Antibody design against a lipoyl-binding domain

The antibody covers a surface of beta strands and adjoining loops on a lipoyl-binding domain-containing protein from Actinomycetes. Every structure and binding effect described here is predicted by computer, not measured.

Target sequence: MGDVVPVKMPKLTMAATEATFLEWLVEDGAAVAEGEPIYTVATDKVENEVESPATGTLRHGDAEPETDYPVGTQLGMIETR

Starting antibody variable domains: VH: QVQLQESGPGLVKPSETLSLTCTVSGFSISGLERHWVRQAPGKGLEWLGVILSPELTTYNTPFTSRLTISVDTSKNQFSLKLSSVTAADTAVYYCARLGNTEKEHWGQGTLVTVSS VL: EIVLTQSPDFQSVTPKEKVTITCRASQSVRSFFHWYQQKPDQSPKLLIKHATTLESGIPSRFSGSGSGTDFTLTINSLEAEDAATYYCQQSELTPATFGQGTKLEIK

Backbone model:
Amino acid sequence: MGDVVPVKMPKLTMAATEATFLEWLVEDGAAVAEGEPIYTVATDKVENEVESPATGTLRHGDAEPETDYPVGTQLGMIETR
Amino acid sequence: QVQLQESGPGLVKPSETLSLTCTVSGFSISGLERHWVRQAPGKGLEWLGVILSPELTTYNTPFTSRLTISVDTSKNQFSLKLSSVTAADTAVYYCARLGNTEKEHWGQGTLVTVSS
Amino acid sequence: EIVLTQSPDFQSVTPKEKVTITCRASQSVRSFFHWYQQKPDQSPKLLIKHATTLESGIPSRFSGSGSGTDFTLTINSLEAEDAATYYCQQSELTPATFGQGTKLEIK
Repeated sequence: MGDVVPVKMPKLTMAATEATFLEWLVEDGAAVAEGEPIYTVATDKVENEVESPATGTLRHGDAEPETDYPVGTQLGMIETR
Repeated sequence: QVQLQESGPGLVKPSETLSLTCTVSGFSISGLERHWVRQAPGKGLEWLGVILSPELTTYNTPFTSRLTISVDTSKNQFSLKLSSVTAADTAVYYCARLGNTEKEHWGQGTLVTVSS
Repeated sequence: EIVLTQSPDFQSVTPKEKVTITCRASQSVRSFFHWYQQKPDQSPKLLIKHATTLESGIPSRFSGSGSGTDFTLTINSLEAEDAATYYCQQSELTPATFGQGTKLEIK
């Protein structure tokens, strides 16, 4: 129906080229609002909650906990309808 | 060191199913985007779809009824099936990790010809 | 779906000259925008990621600019090896989409 919004590994610091995926905060298939925290990530120096880029239904990719992924890697998606 | 390689039949008859496998070496495909892109002879690049988990795929709109992408993380492989093919499906097919990451990689491509 | 429109479709250029290729998106892609080079019988090669970031191993004569809907690839001093087809691509929304391509030839 509508477009799907990718959920991507963010750039946490100017120097970071990757970050560690820690865990999802919201279950697969659950409704989320834009701005709601949906997963946590870390670099060596920073741990962050990452907010949903859109309102819709969160779908998890198969990222493994405590595993490094490059900045920009698609970790999941938001189905906006 | 990192390599994606497409494999499958290069000739498929009209109305049958085109089937390809991407074998990945040098890194685990778990947690990564696994894309298929194609290019008809003399034409531009056409994105086909992505699989984010065994149960989570998104396909380009024209292909939603004919395309299946699957992943087998234990073999470090992902696959494409395109049903009911016609001559318009003749193309070089690429598996890829597309360019929104620090470590983008493309396979070499494999030509699939749809002909009787 | 986000449509990407490149300009020009084809350009014949003199070595050492500056070349610009533009790409316009039908809606904002912010900076989730990338440039590829493809030579005959080869897979596409990433040049510029996230609008402006040069991929490792790409010569510094290549640069990218823009954000939102209007993007430009620049080759500051064209070399013979740069004869190829160039594609823009967006990853802001799924489905991902490519521009129609720009073919560069050497005069």

Residues are numbered sequentially along each chain, not by an antibody convention. At the start, the heavy chain lies against target Asp62, Tyr69, Gln74 and Met77, among others, while the light chain follows the target strand from Asp3 to Lys8. Each step makes one replacement in the current lead, the best design so far, and is compared with it.

Step 1. Problem: What does light-chain F32W, in CDR-L1, do to binding? Solution: The variant is predicted to bind better and becomes the current lead. Phenylalanine rests against target Lys8, and tryptophan keeps that contact while reaching target Gly72. The broader ring probably covers more surface, outweighing a lost backbone hydrogen bond from light-chain Glu1 to target Asp3.

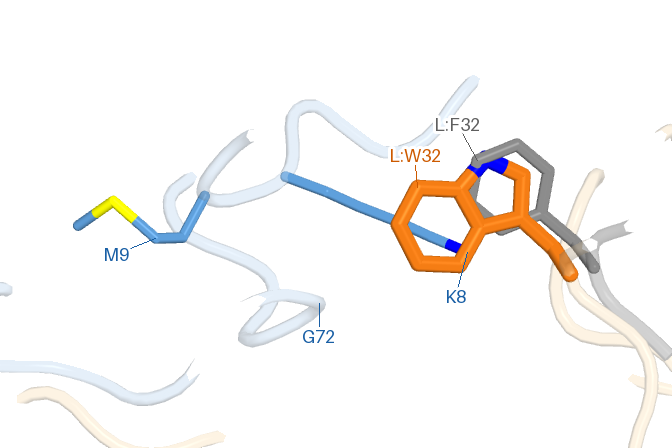
Light-chain F32W beside target Lys8, Met9 and Gly72, with the old side chain gray, the new one orange and target residues blue. The close-ups each come from a single predicted structure, whose polar contacts are dashed; the discussion ignores those that don't recur across predictions.

Step 2. Problem: How does heavy-chain E33R, in CDR-H1, fare? Solution: It is predicted to bind far more weakly, so glutamate stays. Glutamate lies against target Gln74 and hydrogen-bonds to its backbone. Arginine is longer, oppositely charged and unable to accept that bond, but the variant cannot be placed reliably, so the cause is uncertain.

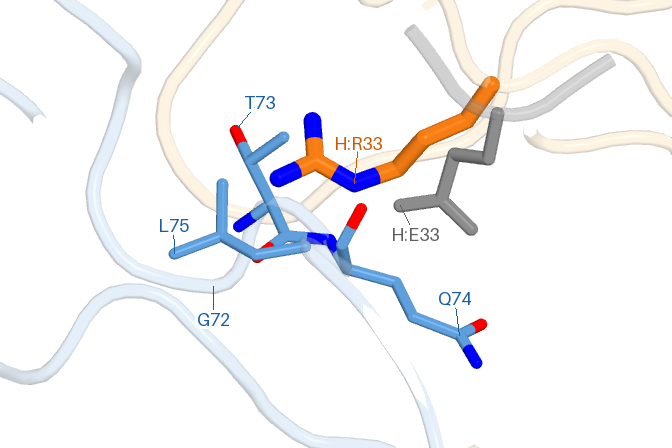
Heavy-chain E33R, laid onto the earlier design's pose, near target Gly72, Thr73, Gln74 and Leu75.

Step 3. Problem: What follows from light-chain L93F, in CDR-L3? Solution: This design is predicted to bind worse and is set aside. Leucine fits against target Asp3 and Val5, whereas phenylalanine only grazes target Val4 and Pro6. A branched side chain seems to suit this stretch of strand better than a flat ring.

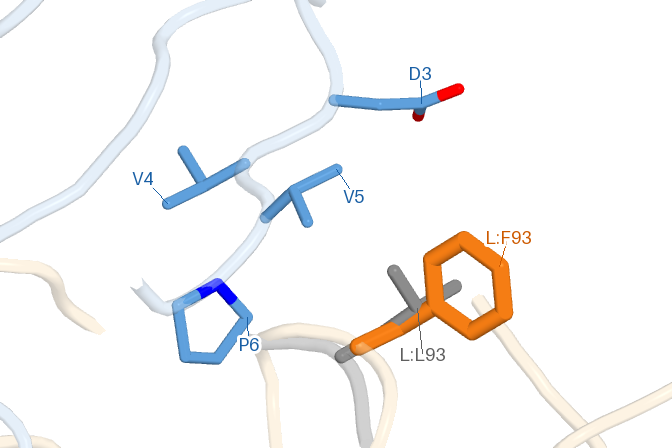
Light-chain L93F alongside target Asp3, Val4, Val5 and Pro6.

Step 4. Problem: What about light-chain T94Y, the next position along? Solution: Tighter binding is predicted, and the replacement is carried forward. Tyrosine preserves threonine's packing and backbone hydrogen bond with target Val4, adds contact with target Pro6, Gln74 and Met77, and hydrogen-bonds to Gln74. Among other shifts, heavy-chain Thr58 meets target Met77 and the backbone of heavy-chain Leu98 bonds to target Gln74. The ring appears to bridge the strand and the loop.

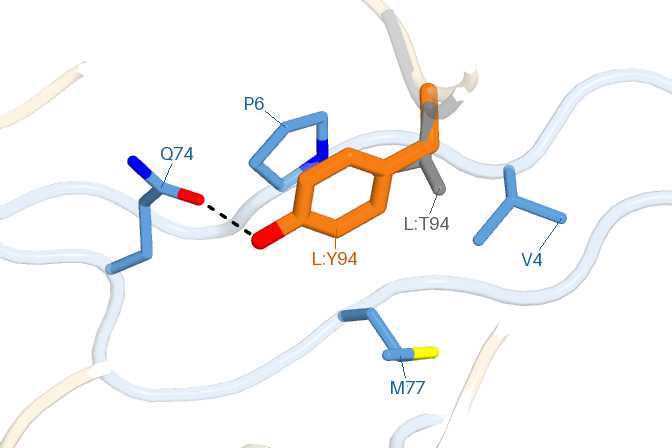
Light-chain T94Y among target Val4, Pro6, Gln74 and Met77.

Step 5. Problem: How does the interface respond to heavy-chain H35Y, in CDR-H1? Solution: The antibody is predicted to bind much worse, and histidine remains. Histidine only brushes target Gln74, and tyrosine finds no lasting contact. Heavy-chain Leu98 loses its bond to target Gln74, and heavy-chain Lys103 leaves target Pro70. Despite new contacts elsewhere with target Val71 and Thr73, the larger ring may push its neighbours out of place.

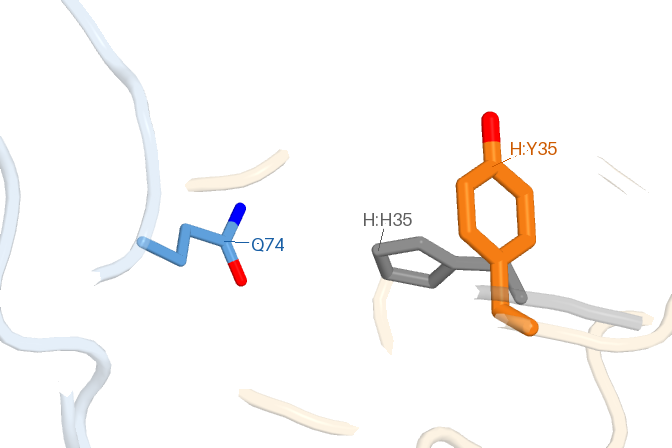
Heavy-chain H35Y with target Gln74.

Step 6. Problem: What happens with heavy-chain K103D, in CDR-H3? Solution: Predicted binding is far weaker, so the current lead stands. Lysine leans on target Pro70, while the variant has no dependable modelled position. Aspartate reverses the charge and lacks lysine's long hydrocarbon stem, and either could matter.

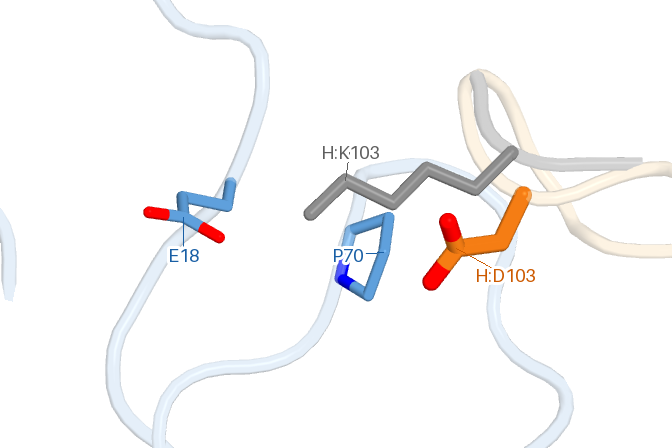
Heavy-chain K103D, laid onto the earlier design's pose, near target Glu18 and Pro70.

Step 7. Problem: How does light-chain A96F, in CDR-L3, compare? Solution: It is predicted to bind more tightly and joins the current lead. Alanine makes no consistent contact, but phenylalanine reaches target Gln74, plausibly filling empty space. Target Val71 also gains hydrogen bonds from heavy-chain Thr101 and contact with light-chain Trp32, although heavy-chain Gly31 loses its backbone bond to target Asp62.

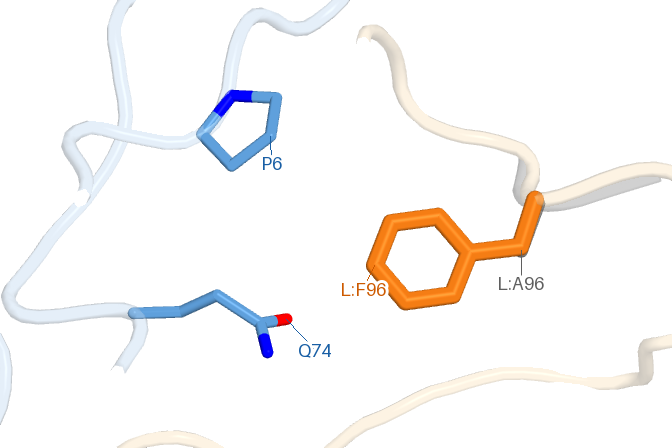
Light-chain A96F beside target Pro6 and Gln74.

Step 8. Problem: What is the effect of light-chain Y94M? Solution: The variant is predicted to bind far worse, and tyrosine is kept. Methionine touches the same target residues and retains the backbone bond, but loses the hydrogen bond to target Gln74. Heavy-chain His35 and Leu98 lose their bonds to that glutamine too. Hydrophobic packing alone therefore seems insufficient here.

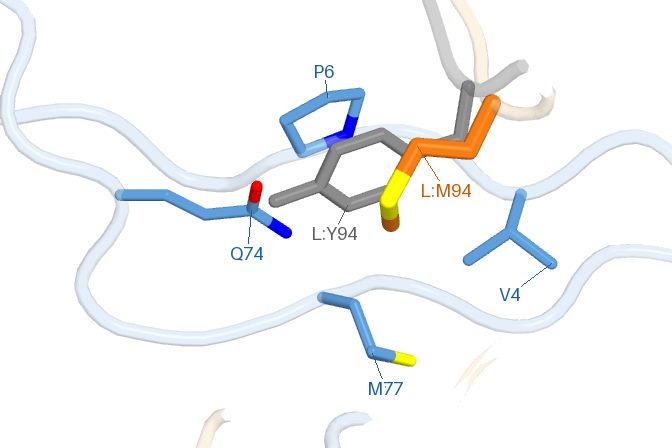
Light-chain Y94M among target Val4, Pro6, Gln74 and Met77.

Step 9. Problem: What comes of exchanging rings through light-chain F96H? Solution: Weaker binding is predicted, so phenylalanine stays. Where phenylalanine presses on target Gln74, histidine only skims it and target Pro6. Hydrogen bonds from heavy-chain His35 to target Gln74, and between the backbones of heavy-chain Thr101 and target Val71, disappear. The smaller, more polar ring probably fills this space less well.

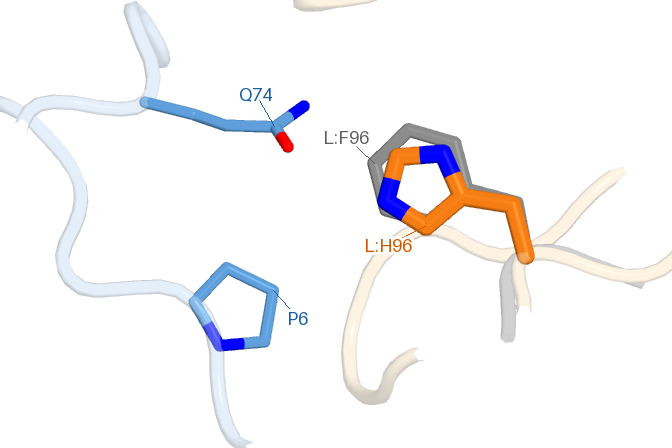
Light-chain F96H beside target Pro6 and Gln74.

Step 10. Problem: What does removing a side chain with heavy-chain L32G, in CDR-H1, do? Solution: Predicted binding is about the same, and the current lead keeps leucine. Leucine rests on target Tyr69, while glycine merely grazes target Asp62. Neighbouring heavy-chain Gly31 gains backbone hydrogen bonds to that aspartate, which may offset the lost packing.

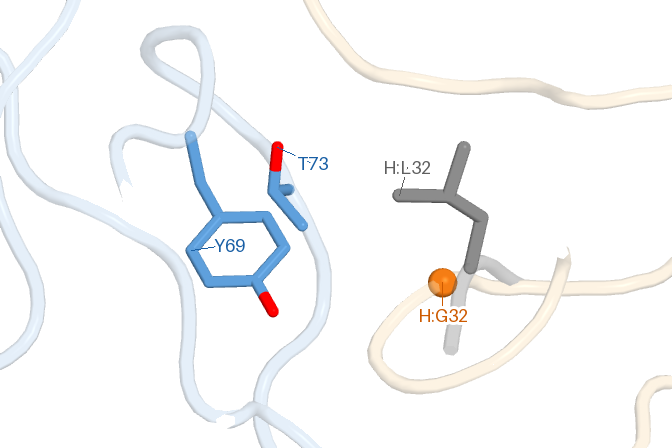
Heavy-chain L32G near target Tyr69 and Thr73.

Step 11. Problem: How does heavy-chain G31T, in the same loop, turn out? Solution: It is predicted to bind about as well and is not adopted. Glycine has only faint contact with target Asp62 and Tyr69, and threonine has none that persists. There seems to be little here to lose.

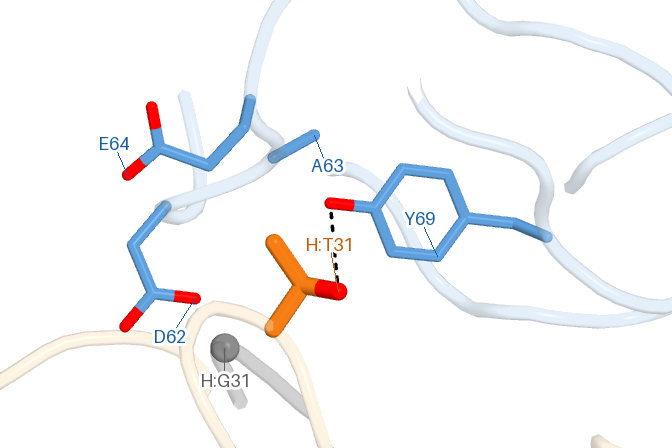
Heavy-chain G31T near target Asp62, Ala63, Glu64 and Tyr69.

Step 12. Problem: What results from heavy-chain E33F? Solution: This variant is predicted to bind more weakly, leaving glutamate in place. In the current lead, glutamate contacts target Thr73 and Gln74, but phenylalanine keeps only Thr73. A hydrogen bond from heavy-chain Thr101 to target Val71 also goes, as does the salt bridge between light-chain Glu92 and target Lys8. A rigid, nonpolar ring may fit poorly against this polar loop.

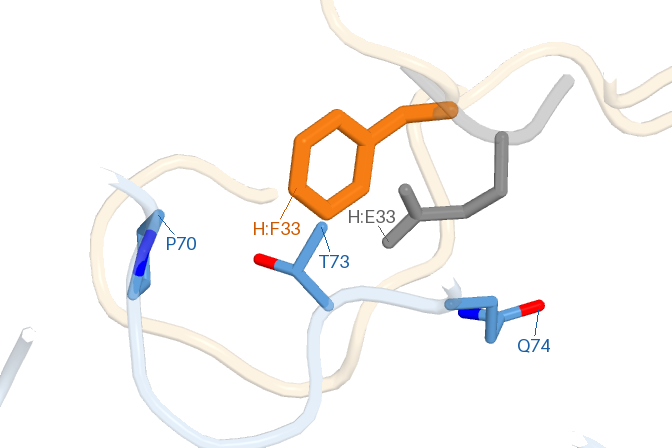
Heavy-chain E33F beside target Pro70, Thr73 and Gln74.

Step 13. Problem: What about adding a charge through heavy-chain N100D, in CDR-H3? Solution: The prediction is essentially unchanged, and asparagine is retained. Both side chains sit against target Pro70, suggesting that their shared shape matters more than charge. Elsewhere, heavy-chain Gly31 regains its bond to target Asp62, while light-chain Trp32 loses touch with target Val71.

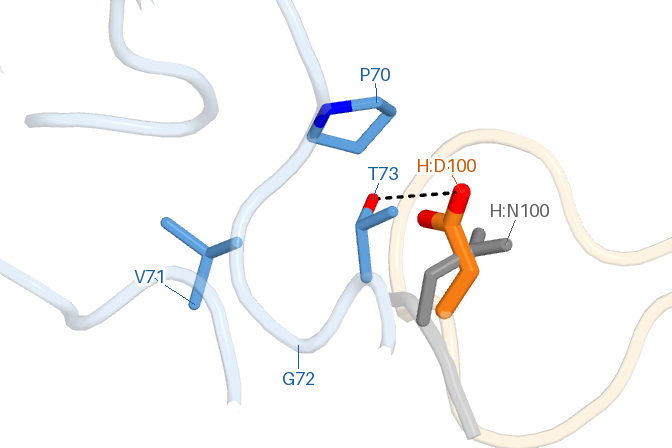
Heavy-chain N100D alongside target Pro70, Val71, Gly72 and Thr73.

Step 14. Problem: How does light-chain Y94H perform? Solution: It is predicted to bind much more weakly, so tyrosine remains. Histidine keeps the contacts with target Val4 and a hydrogen bond to target Gln74, but no longer packs against target Pro6, Gln74 or Met77. As with methionine, heavy-chain His35, Thr58 and Leu98 lose contacts. The position apparently needs tyrosine's reach and hydrogen bonding together.

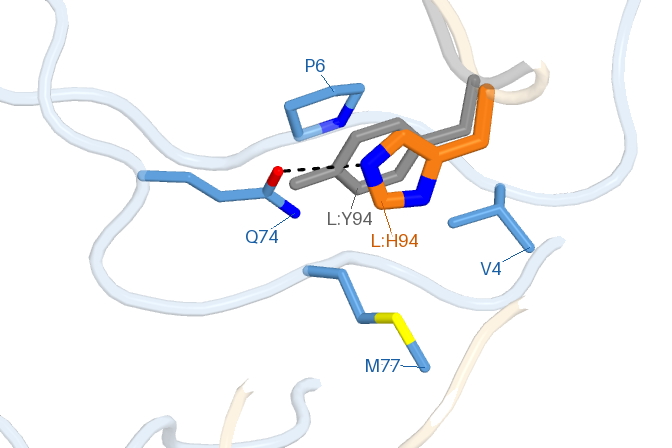
Light-chain Y94H among target Val4, Pro6, Gln74 and Met77.

Step 15. Problem: What follows from heavy-chain G31S? Solution: Similar binding is predicted, and the current lead is unchanged. Glycine lightly touches target Asp62 and Tyr69, and serine just brushes Tyr69. Together with the threonine variant, this suggests a peripheral position that tolerates small side chains.

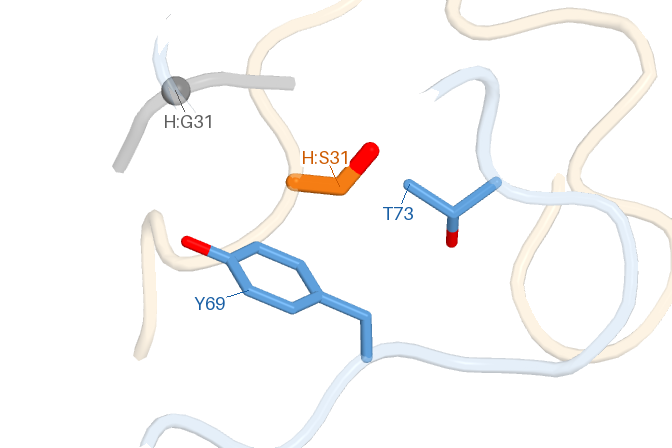
Heavy-chain G31S, with the old binder laid onto the new pose, near target Tyr69 and Thr73.

The best design overall carries light-chain F32W+T94Y+A96F. It is predicted to bind far better than the start, and its interface is modelled with confidence.

Final sequences: VH: QVQLQESGPGLVKPSETLSLTCTVSGFSISGLERHWVRQAPGKGLEWLGVILSPELTTYNTPFTSRLTISVDTSKNQFSLKLSSVTAADTAVYYCARLGNTEKEHWGQGTLVTVSS VL: EIVLTQSPDFQSVTPKEKVTITCRASQSVRSWFHWYQQKPDQSPKLLIKHATTLESGIPSRFSGSGSGTDFTLTINSLEAEDAATYYCQQSELYPFTFGQGTKLEIK

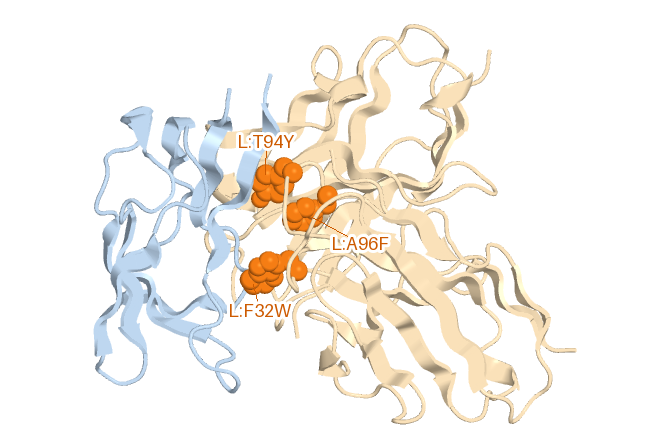
The whole final complex, with the target pale blue, the antibody pale orange and side chains that differ from the start as orange spheres.

The predictions favor a binder that surrounds target Gln74 with both packing and hydrogen bonds. Light-chain Tyr94 supplies both, light-chain Phe96 adds a nonpolar ring, and heavy-chain Glu33 and His35 provide polar neighbours. Along the adjacent strand, they favor the broad ring of light-chain Trp32 at target Lys8 and Gly72, and branched light-chain Leu93 at target Asp3 and Val5. Heavy-chain Lys103 is preferred over a short acid at target Pro70. Heavy-chain Arg34 forms a salt bridge with target Asp62, and heavy-chain Leu52 and Leu56 cover target Met77, though no step tests them.

Heavy-chain positions 31, 32 and 100 tolerate the replacements tried. The predictions disfavor arginine or phenylalanine at heavy-chain 33, tyrosine at heavy-chain 35, phenylalanine at light-chain 93, histidine at light-chain 96, and substitutes at light-chain 94 that do only part of tyrosine's job. Larger rings appear to help where they reach more of the target while preserving the network around its Gln74.